The target was Protein FAM136A from Ectocarpus, possibly a single domain of it.

Target sequence: MTEQDQQALQKGFQGLGDNIDRFYARPLQKAAYLCMSKCNDNSKMSSEAVAACMKRCEGPLQEINKVVQEEVGGLQNRMQRCAMDCAADAKDLIPAGAKEGDAVVERAMAQNIKCTSGCAKKHLALLPNIEAKIKAVAEMVAKSS

Starting minibinder sequence: MKKMILLNLIRILKAFAKNGSGSEKDRKAYEALEALDEAVDVEGMSEEDGEKALDAILERYNS

Structure prediction before any mutation:
Amino acid sequence: MTEQDQQALQKGFQGLGDNIDRFYARPLQKAAYLCMSKCNDNSKMSSEAVAACMKRCEGPLQEINKVVQEEVGGLQNRMQRCAMDCAADAKDLIPAGAKEGDAVVERAMAQNIKCTSGCAKKHLALLPNIEAKIKAVAEMVAKSS
Amino acid sequence: MKKMILLNLIRILKAFAKNGSGSEKDRKAYEALEALDEAVDVEGMSEEDGEKALDAILERYNS
């Protein structure tokens, strides 16, 4: 994987995180605070009932956070597996007794860099799909509140 | 796995842990991988010992 690939991954994940925070998490957090405010409007409710009411207000935000962790974690696990497979394939090209600088070792290194670059590009291309799934869940839970 | 391939893999996995959710698990994985990078690159750890250490890190922090 090249330095350019690493920078593209970092930028892509930072952009996804910024979008999730700005467009999905903050609106749901705001809705949760407004919901909690309403829980405290009724002076006839017991303190136990108010606490239970406010806990229910956090449900939509908790649901979106769970989906974010599942989707991002799943993508990261797939990228790890891809990179590990690349390393195994490159190692298999190197005969036992091969030395640093041998042509076969240089070809194995070049293959590994190309393979891991493909891993980075493939998984970076999936970020819009993951954001679309998160957006759909955020819209669904916002309608349910 | 040759030492240069191992170092490339360690550095890729460090980048993944750094760009993760920010969980304690991701932080601990990043710190362990950074220590392994230094041990292999600078402190003379063999490729075989480095591979065993990497497998142990991944087993501990991937569930």

All structures and binding effects described here were computed by a model rather than measured.

The first round put valine in place of the binder's Ile12, in helix 1, and histidine in place of Ser21, in a loop. Neither original residue had known partners, since the starting design could not be docked reliably. The pair seemed to help predicted binding greatly, and this variant became the parent sequence. Val12 rested on the target's Thr116 and His21 on its Val68. The shorter valine may have let the helix settle, but the two effects could not be separated.

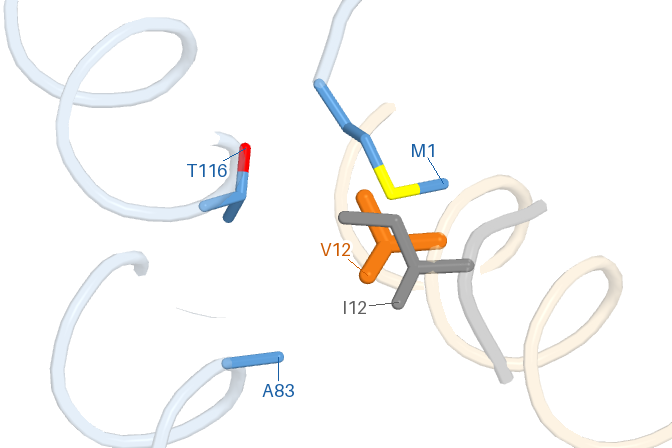
Valine in place of Ile12 near the target's Met1, Ala83 and Thr116, with the old side chain gray, the new one orange and target residues blue. Dashes in these pictures mark polar contacts in a single prediction; only those that persist from model to model count as bonds in the text.

Round two put tryptophan in place of the binder's Lys2, which grazed the target's Lys91 from the start of helix 1. This was expected to weaken binding and was dropped. The ring lay against the target's Lys91 and Ile94, but the binder's Ile5 lost those same partners, and its Met4 left the target's Glu100. Despite some gains nearby, tryptophan apparently displaced useful packing.

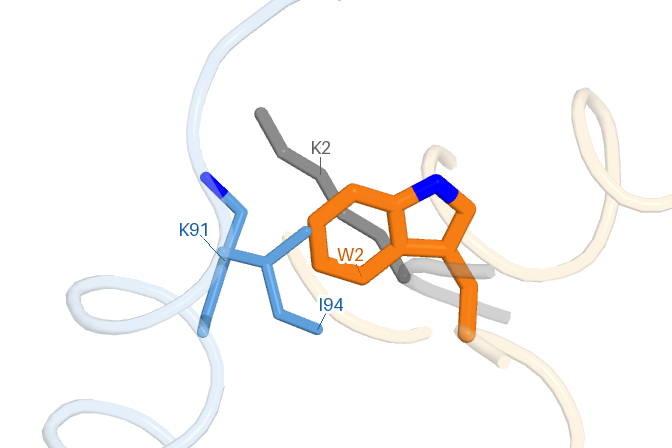
Tryptophan in place of Lys2, with the target's Lys91 and Ile94.

Round three combined tyrosine in place of the binder's Lys2 with glutamine in place of Ile5, which sat against the target's Ala87, Ala90, Lys91 and Ile94. The model made this a far looser binder, and the parent sequence stayed. No reliable binding position emerged. A polar amide would poorly suit that largely nonpolar patch, although the tyrosine may have shared the blame.

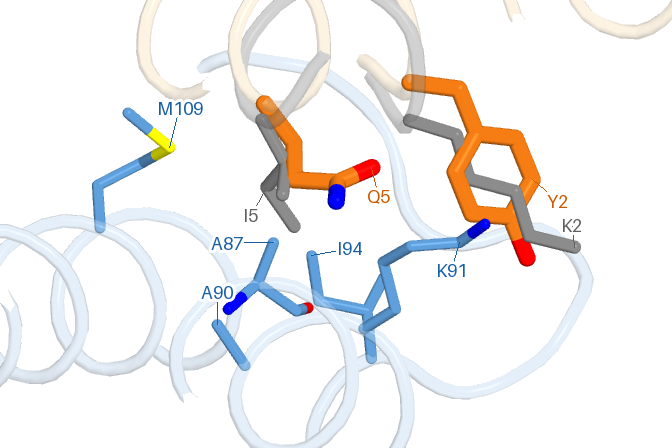
Tyrosine in place of Lys2 and glutamine in place of Ile5, laid onto the earlier pose near the target's Ala87, Ala90, Lys91 and Ile94.

Round four introduced methionine in place of the binder's Leu9, which met the target's Ala83, Met84 and Ala87, and alanine in place of Glu47, which formed a salt bridge from helix 3 to the target's Lys91. Grafting these onto the parent sequence loosened its predicted grip, so neither was kept. Methionine retained all three partners, but the salt bridge vanished and the binder's Met4 and Ile5 lost contacts. Either the missing charge or methionine's different shape could have been responsible.

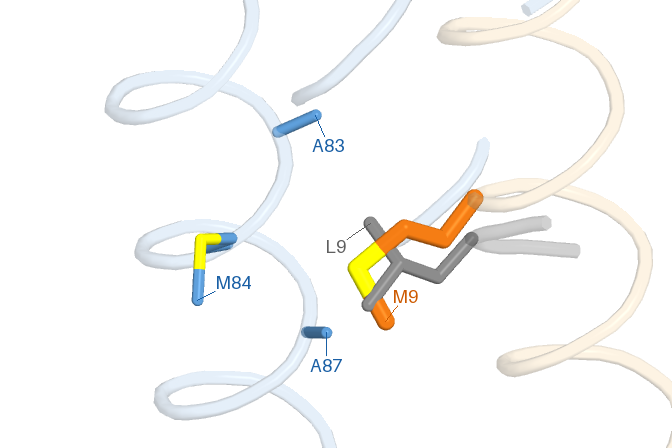
Methionine in place of Leu9, with the target's Ala83, Met84 and Ala87.

Round five tried tryptophan in place of the binder's Leu9, on that same patch. In the model this seemed to hurt binding, and it was discarded. Tryptophan touched the same three residues, but the binder shifted, giving up contacts with the target's Glu100, Ile94 and Leu9. Since methionine had also been accompanied by lost packing near the start of helix 1, leucine's compact shape probably seated the helix better.

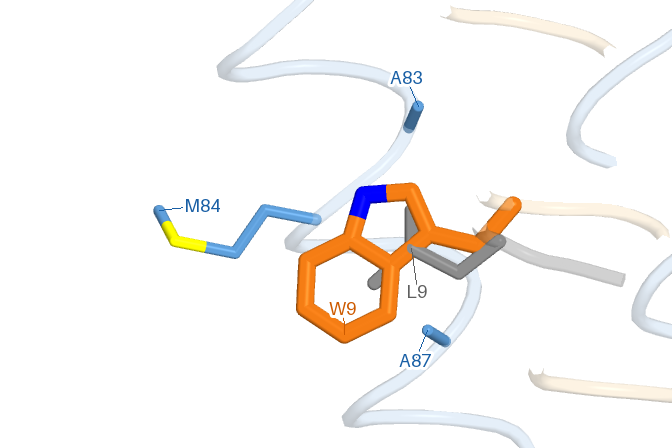
Tryptophan in place of Leu9, beside the target's Ala83, Met84 and Ala87.

Round six put serine in place of the binder's Gly20, a loop residue that brushed the target's Gln76. This was expected to leave binding about as it was, and glycine stayed. Serine made the same faint contact, while the backbone of the binder's Phe16 lost a hydrogen bond to that glutamine. The position appeared peripheral enough to tolerate a small side chain.

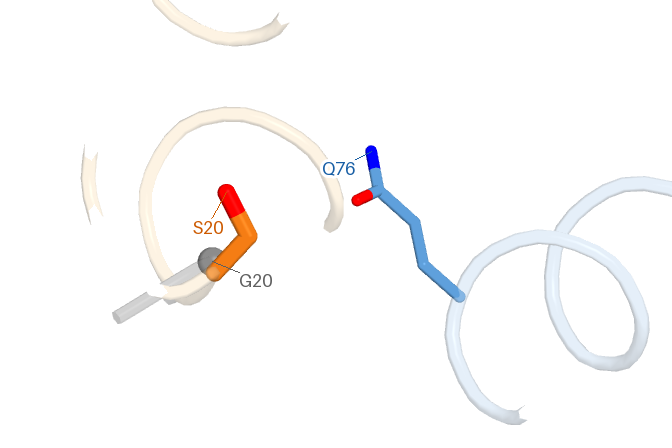
Serine in place of Gly20, with the target's Gln76.

Round seven placed tyrosine in place of the binder's Leu13, which leaned from helix 1 onto the target's Gln80. By prediction, this likely made a much looser binder, and it was set aside. The model could no longer place the binder with confidence. A long, rigid ring may not have fitted where the helix ran close to the target, so even a residue with one partner could be sensitive.

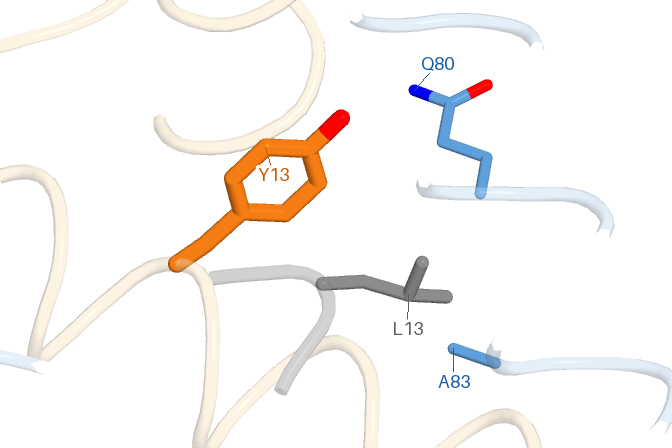
Tyrosine in place of Leu13, laid onto the earlier pose near the target's Gln80 and Ala83.

Round eight put histidine in place of the binder's Asn8, a helix 1 residue that only just reached the target's Met109 and Asn112. Adding it greatly improved the predicted grip, and it joined the parent sequence. His8 formed hydrogen bonds to the target's Asn112 and Met1 backbone, and lay against its Asn112, Ile113 and Thr116. The imidazole ring offers both polar nitrogens and a flat face, which plausibly suited this mixed polar and nonpolar site.

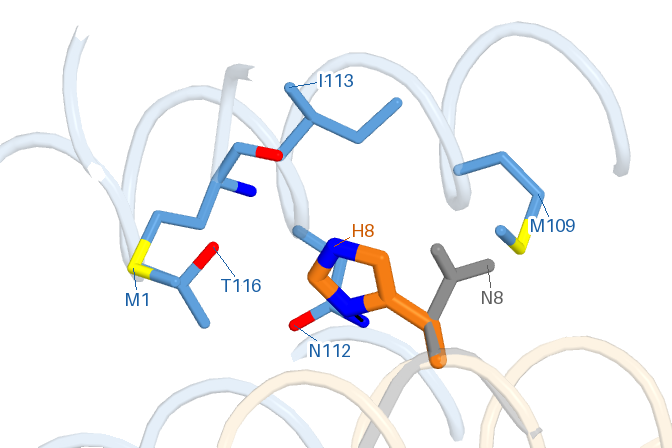
Histidine in place of Asn8, among the target's Met1, Met109, Asn112, Ile113 and Thr116.

Round nine tested tyrosine in place of the binder's Asn19, a loop residue nestled against the target's Leu9, Gln10 and Phe13. It seemed to hurt modelled binding badly and was not retained. Tyrosine lost the target's Phe13, and salt bridges to the target's Lys91 from the binder's Glu47 and Glu51 gave way to one from Asp55. Such distant changes suggested that the bulky ring had disturbed how the whole binder sat.

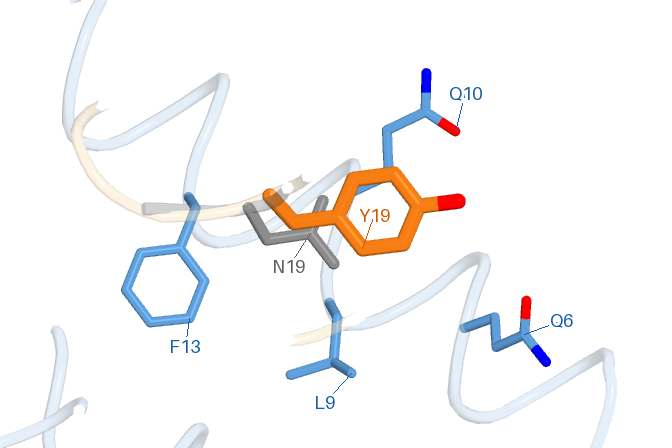
Tyrosine in place of Asn19, with the target's Gln6, Leu9, Gln10 and Phe13.

Round ten paired tyrosine in place of the binder's Phe16 with histidine in place of Asn62. The phenylalanine, in helix 1, contacted the target's Met1, Leu9, Met79, Gln80 and Ala83, while the asparagine, in the tail, hydrogen bonded to its Gln80. The pair was expected to weaken binding, and the parent sequence stood. Tyr16 lost the target's Met1 and Ala83 but made a backbone hydrogen bond to Gln76, and His62 added one to the target's Asn77. The tyrosine hydroxyl may have fitted poorly in a mostly nonpolar hollow, though it was never tested alone.

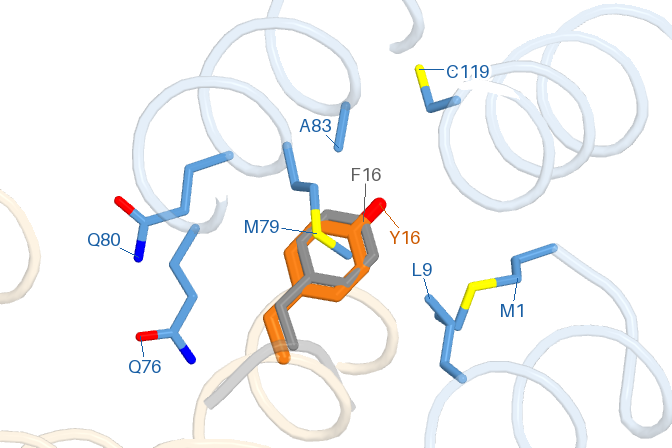
Tyrosine in place of Phe16, near the target's Met1, Leu9, Gln76, Met79, Gln80 and Ala83.

Round eleven put glutamine in place of the binder's Phe16, in that hollow, and phenylalanine in place of Leu58, which touched the target's Met84 from helix 3. The predicted result was a far looser binder, so both were dropped. The binder docked differently, with Gln16 reaching only the target's Met1 and Phe58 moving to its Gln6 and Gln10. Removing a hydrophobic anchor or crowding helix 3 could each have caused this.

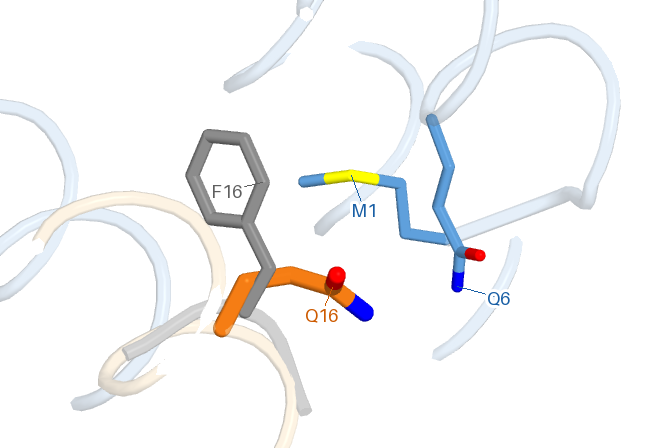
Glutamine in place of Phe16, with the old binder laid onto the new pose near the target's Met1 and Gln6.

Round twelve used phenylalanine in place of the binder's Leu33, a helix 2 residue with no lasting target contact. This sharply loosened the computed grip, and leucine was kept. The ring reached the target's Met84, but the binder shifted and its Ile5 left the target's Ala87 and Ala90 for Met109. The added bulk probably pushed helix 1 from its seat, at a cost the new contact could not repay.

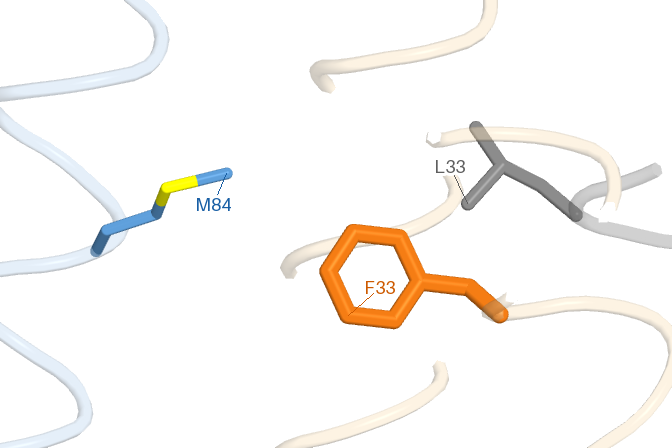
Phenylalanine in place of Leu33, with the target's Met84.

Round thirteen put isoleucine in place of the binder's Phe16, still in its hollow around the target's Met79, and serine in place of His21, which touched the target's Val68 and Val72. Together they seemed to help predicted binding and were carried forward. Ile16 lay against the target's Gln76, Met79 and Gln80, and both its backbone and the binder's Asp26 hydrogen bonded to that Gln76. Ser21 retained the target's Val72, while the binder's Glu47 lost its salt bridge. A smaller hydrophobic residue may have allowed a closer approach, but the return to serine could also have contributed.

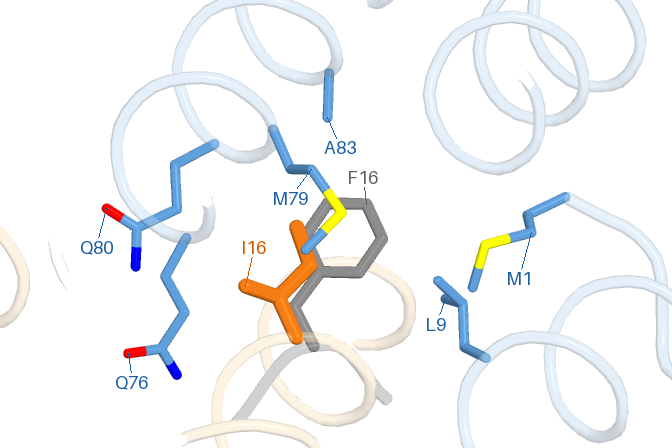
Isoleucine in place of Phe16, near the target's Met1, Leu9, Gln76, Met79, Gln80 and Ala83.

Round fourteen tried phenylalanine in place of the binder's Val12, which sat on the target's Met1 and Thr116. This was expected to weaken binding, and valine remained. The ring additionally reached the target's Met79 and Ala83, while the binder's Asn19 slipped off the target's Leu9. The wider contacts did not explain the decline, but a cramped site would fit both this result and the first round.

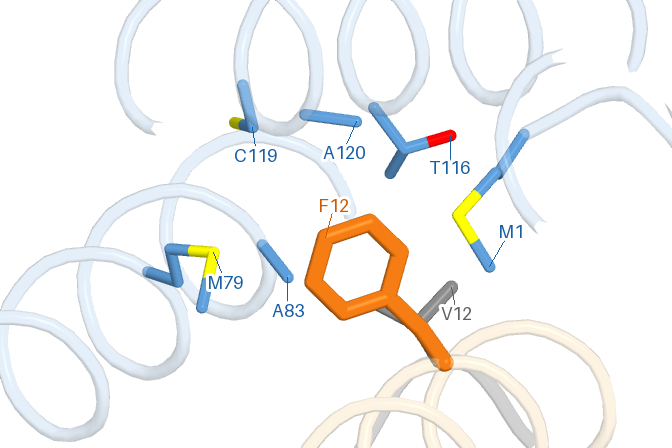
Phenylalanine in place of Val12, among the target's Met1, Met79, Ala83 and Thr116.

Round fifteen combined serine in place of the binder's Gly20, which skimmed the target's Val72 and Gln76, with proline in place of Glu47, now only loosely near the target's Lys91. The model rated this a likely looser binder, and neither was adopted. Ser20 still brushed the target's Gln76, and Pro47 had no stable partner. Because serine had been neutral in an earlier parent sequence, suspicion fell on proline, which lacks a backbone amide hydrogen and may have strained helix 3.

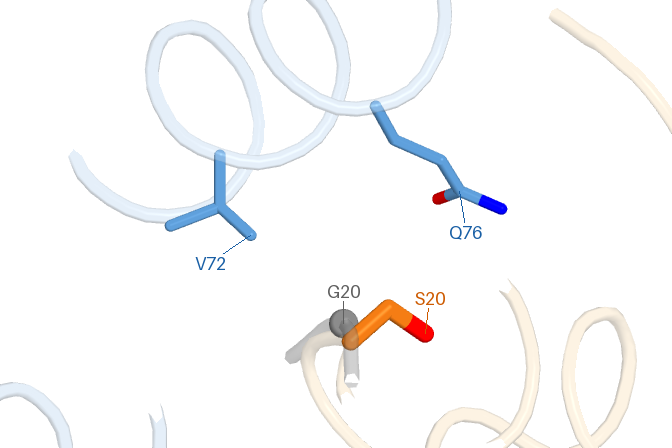
Serine in place of Gly20, beside the target's Val72 and Gln76.

Round sixteen put tryptophan in place of the binder's His8, which hydrogen bonded to the target's Met1 and Asn112, and valine in place of Ile16, which met the target's Gln76, Met79 and Gln80. Grafting these on greatly loosened the predicted grip, leaving the parent sequence unchanged. The binder took a different position, with Trp8 against the target's Phe13, Val72, Leu75 and Gln76, and Val16 touching only its Met1. Tryptophan may have been too large for the histidine's site, or valine too short for its own.

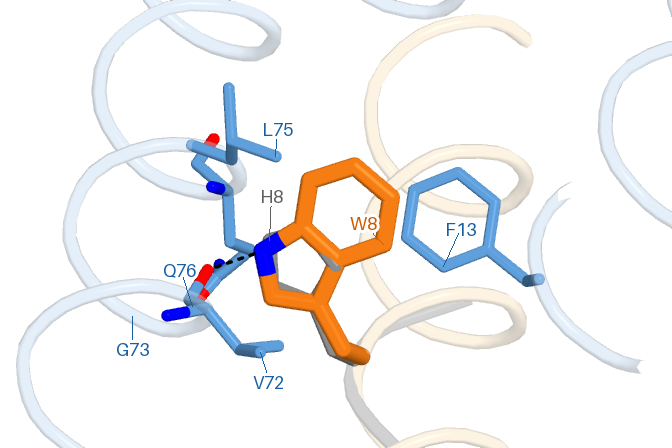
Tryptophan in place of His8, with the old binder laid onto the new pose near the target's Phe13, Val72, Leu75 and Gln76.

The best design overall came from round thirteen: MKKMILLHLIRVLKAIAKNGSGSEKDRKAYEALEALDEAVDVEGMSEEDGEKALDAILERYNS

It differed from the start only by His8, Val12 and Ile16, yet had a confidently modelled interface and far better predicted binding.

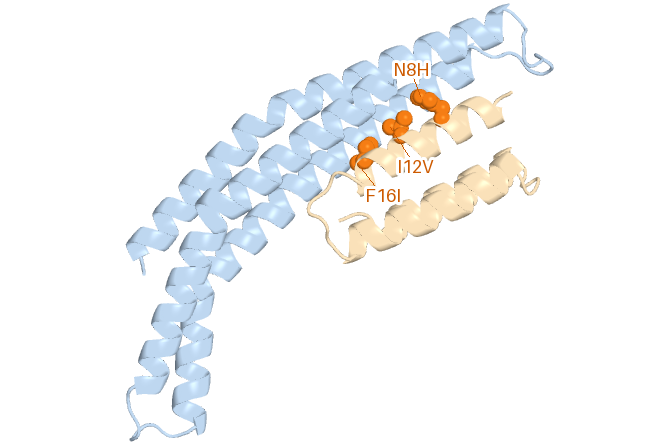
The whole final complex, with the target pale blue, the binder pale orange and side chains that differ from the start as orange spheres.

Against this target, the predictions favored an interface carried by one face of the binder's helix 1. Histidine at position 8 had the clearest individual support, combining hydrogen bonds and packing around the target's Met1, Asn112, Ile113 and Thr116. Around it they favored aliphatic side chains: isoleucine at 5 on the target's Ala87 and Ala90, leucine at 9 on its Ala83 and Met84, a small valine at 12 on its Thr116, leucine at 13 on its Gln80 and, less certainly, isoleucine at 16 on its Met79.

At the edges, the favored design kept the binder's Met1 and Met4 by the target's Glu100, Asn19 against the target's Leu9 and Phe13, and Leu58 on the target's Met84. The binder's Asp26, Glu51 and Asn62 supplied polar links to the target's Gln76, Lys91 and Gln80, respectively. The predictions disfavored large aromatic residues at binder positions 2, 9, 12, 13, 19 and 33, even where they added contacts. On weaker evidence from paired substitutions, they also argued against polar side chains at 5 and 16 and proline within helix 3.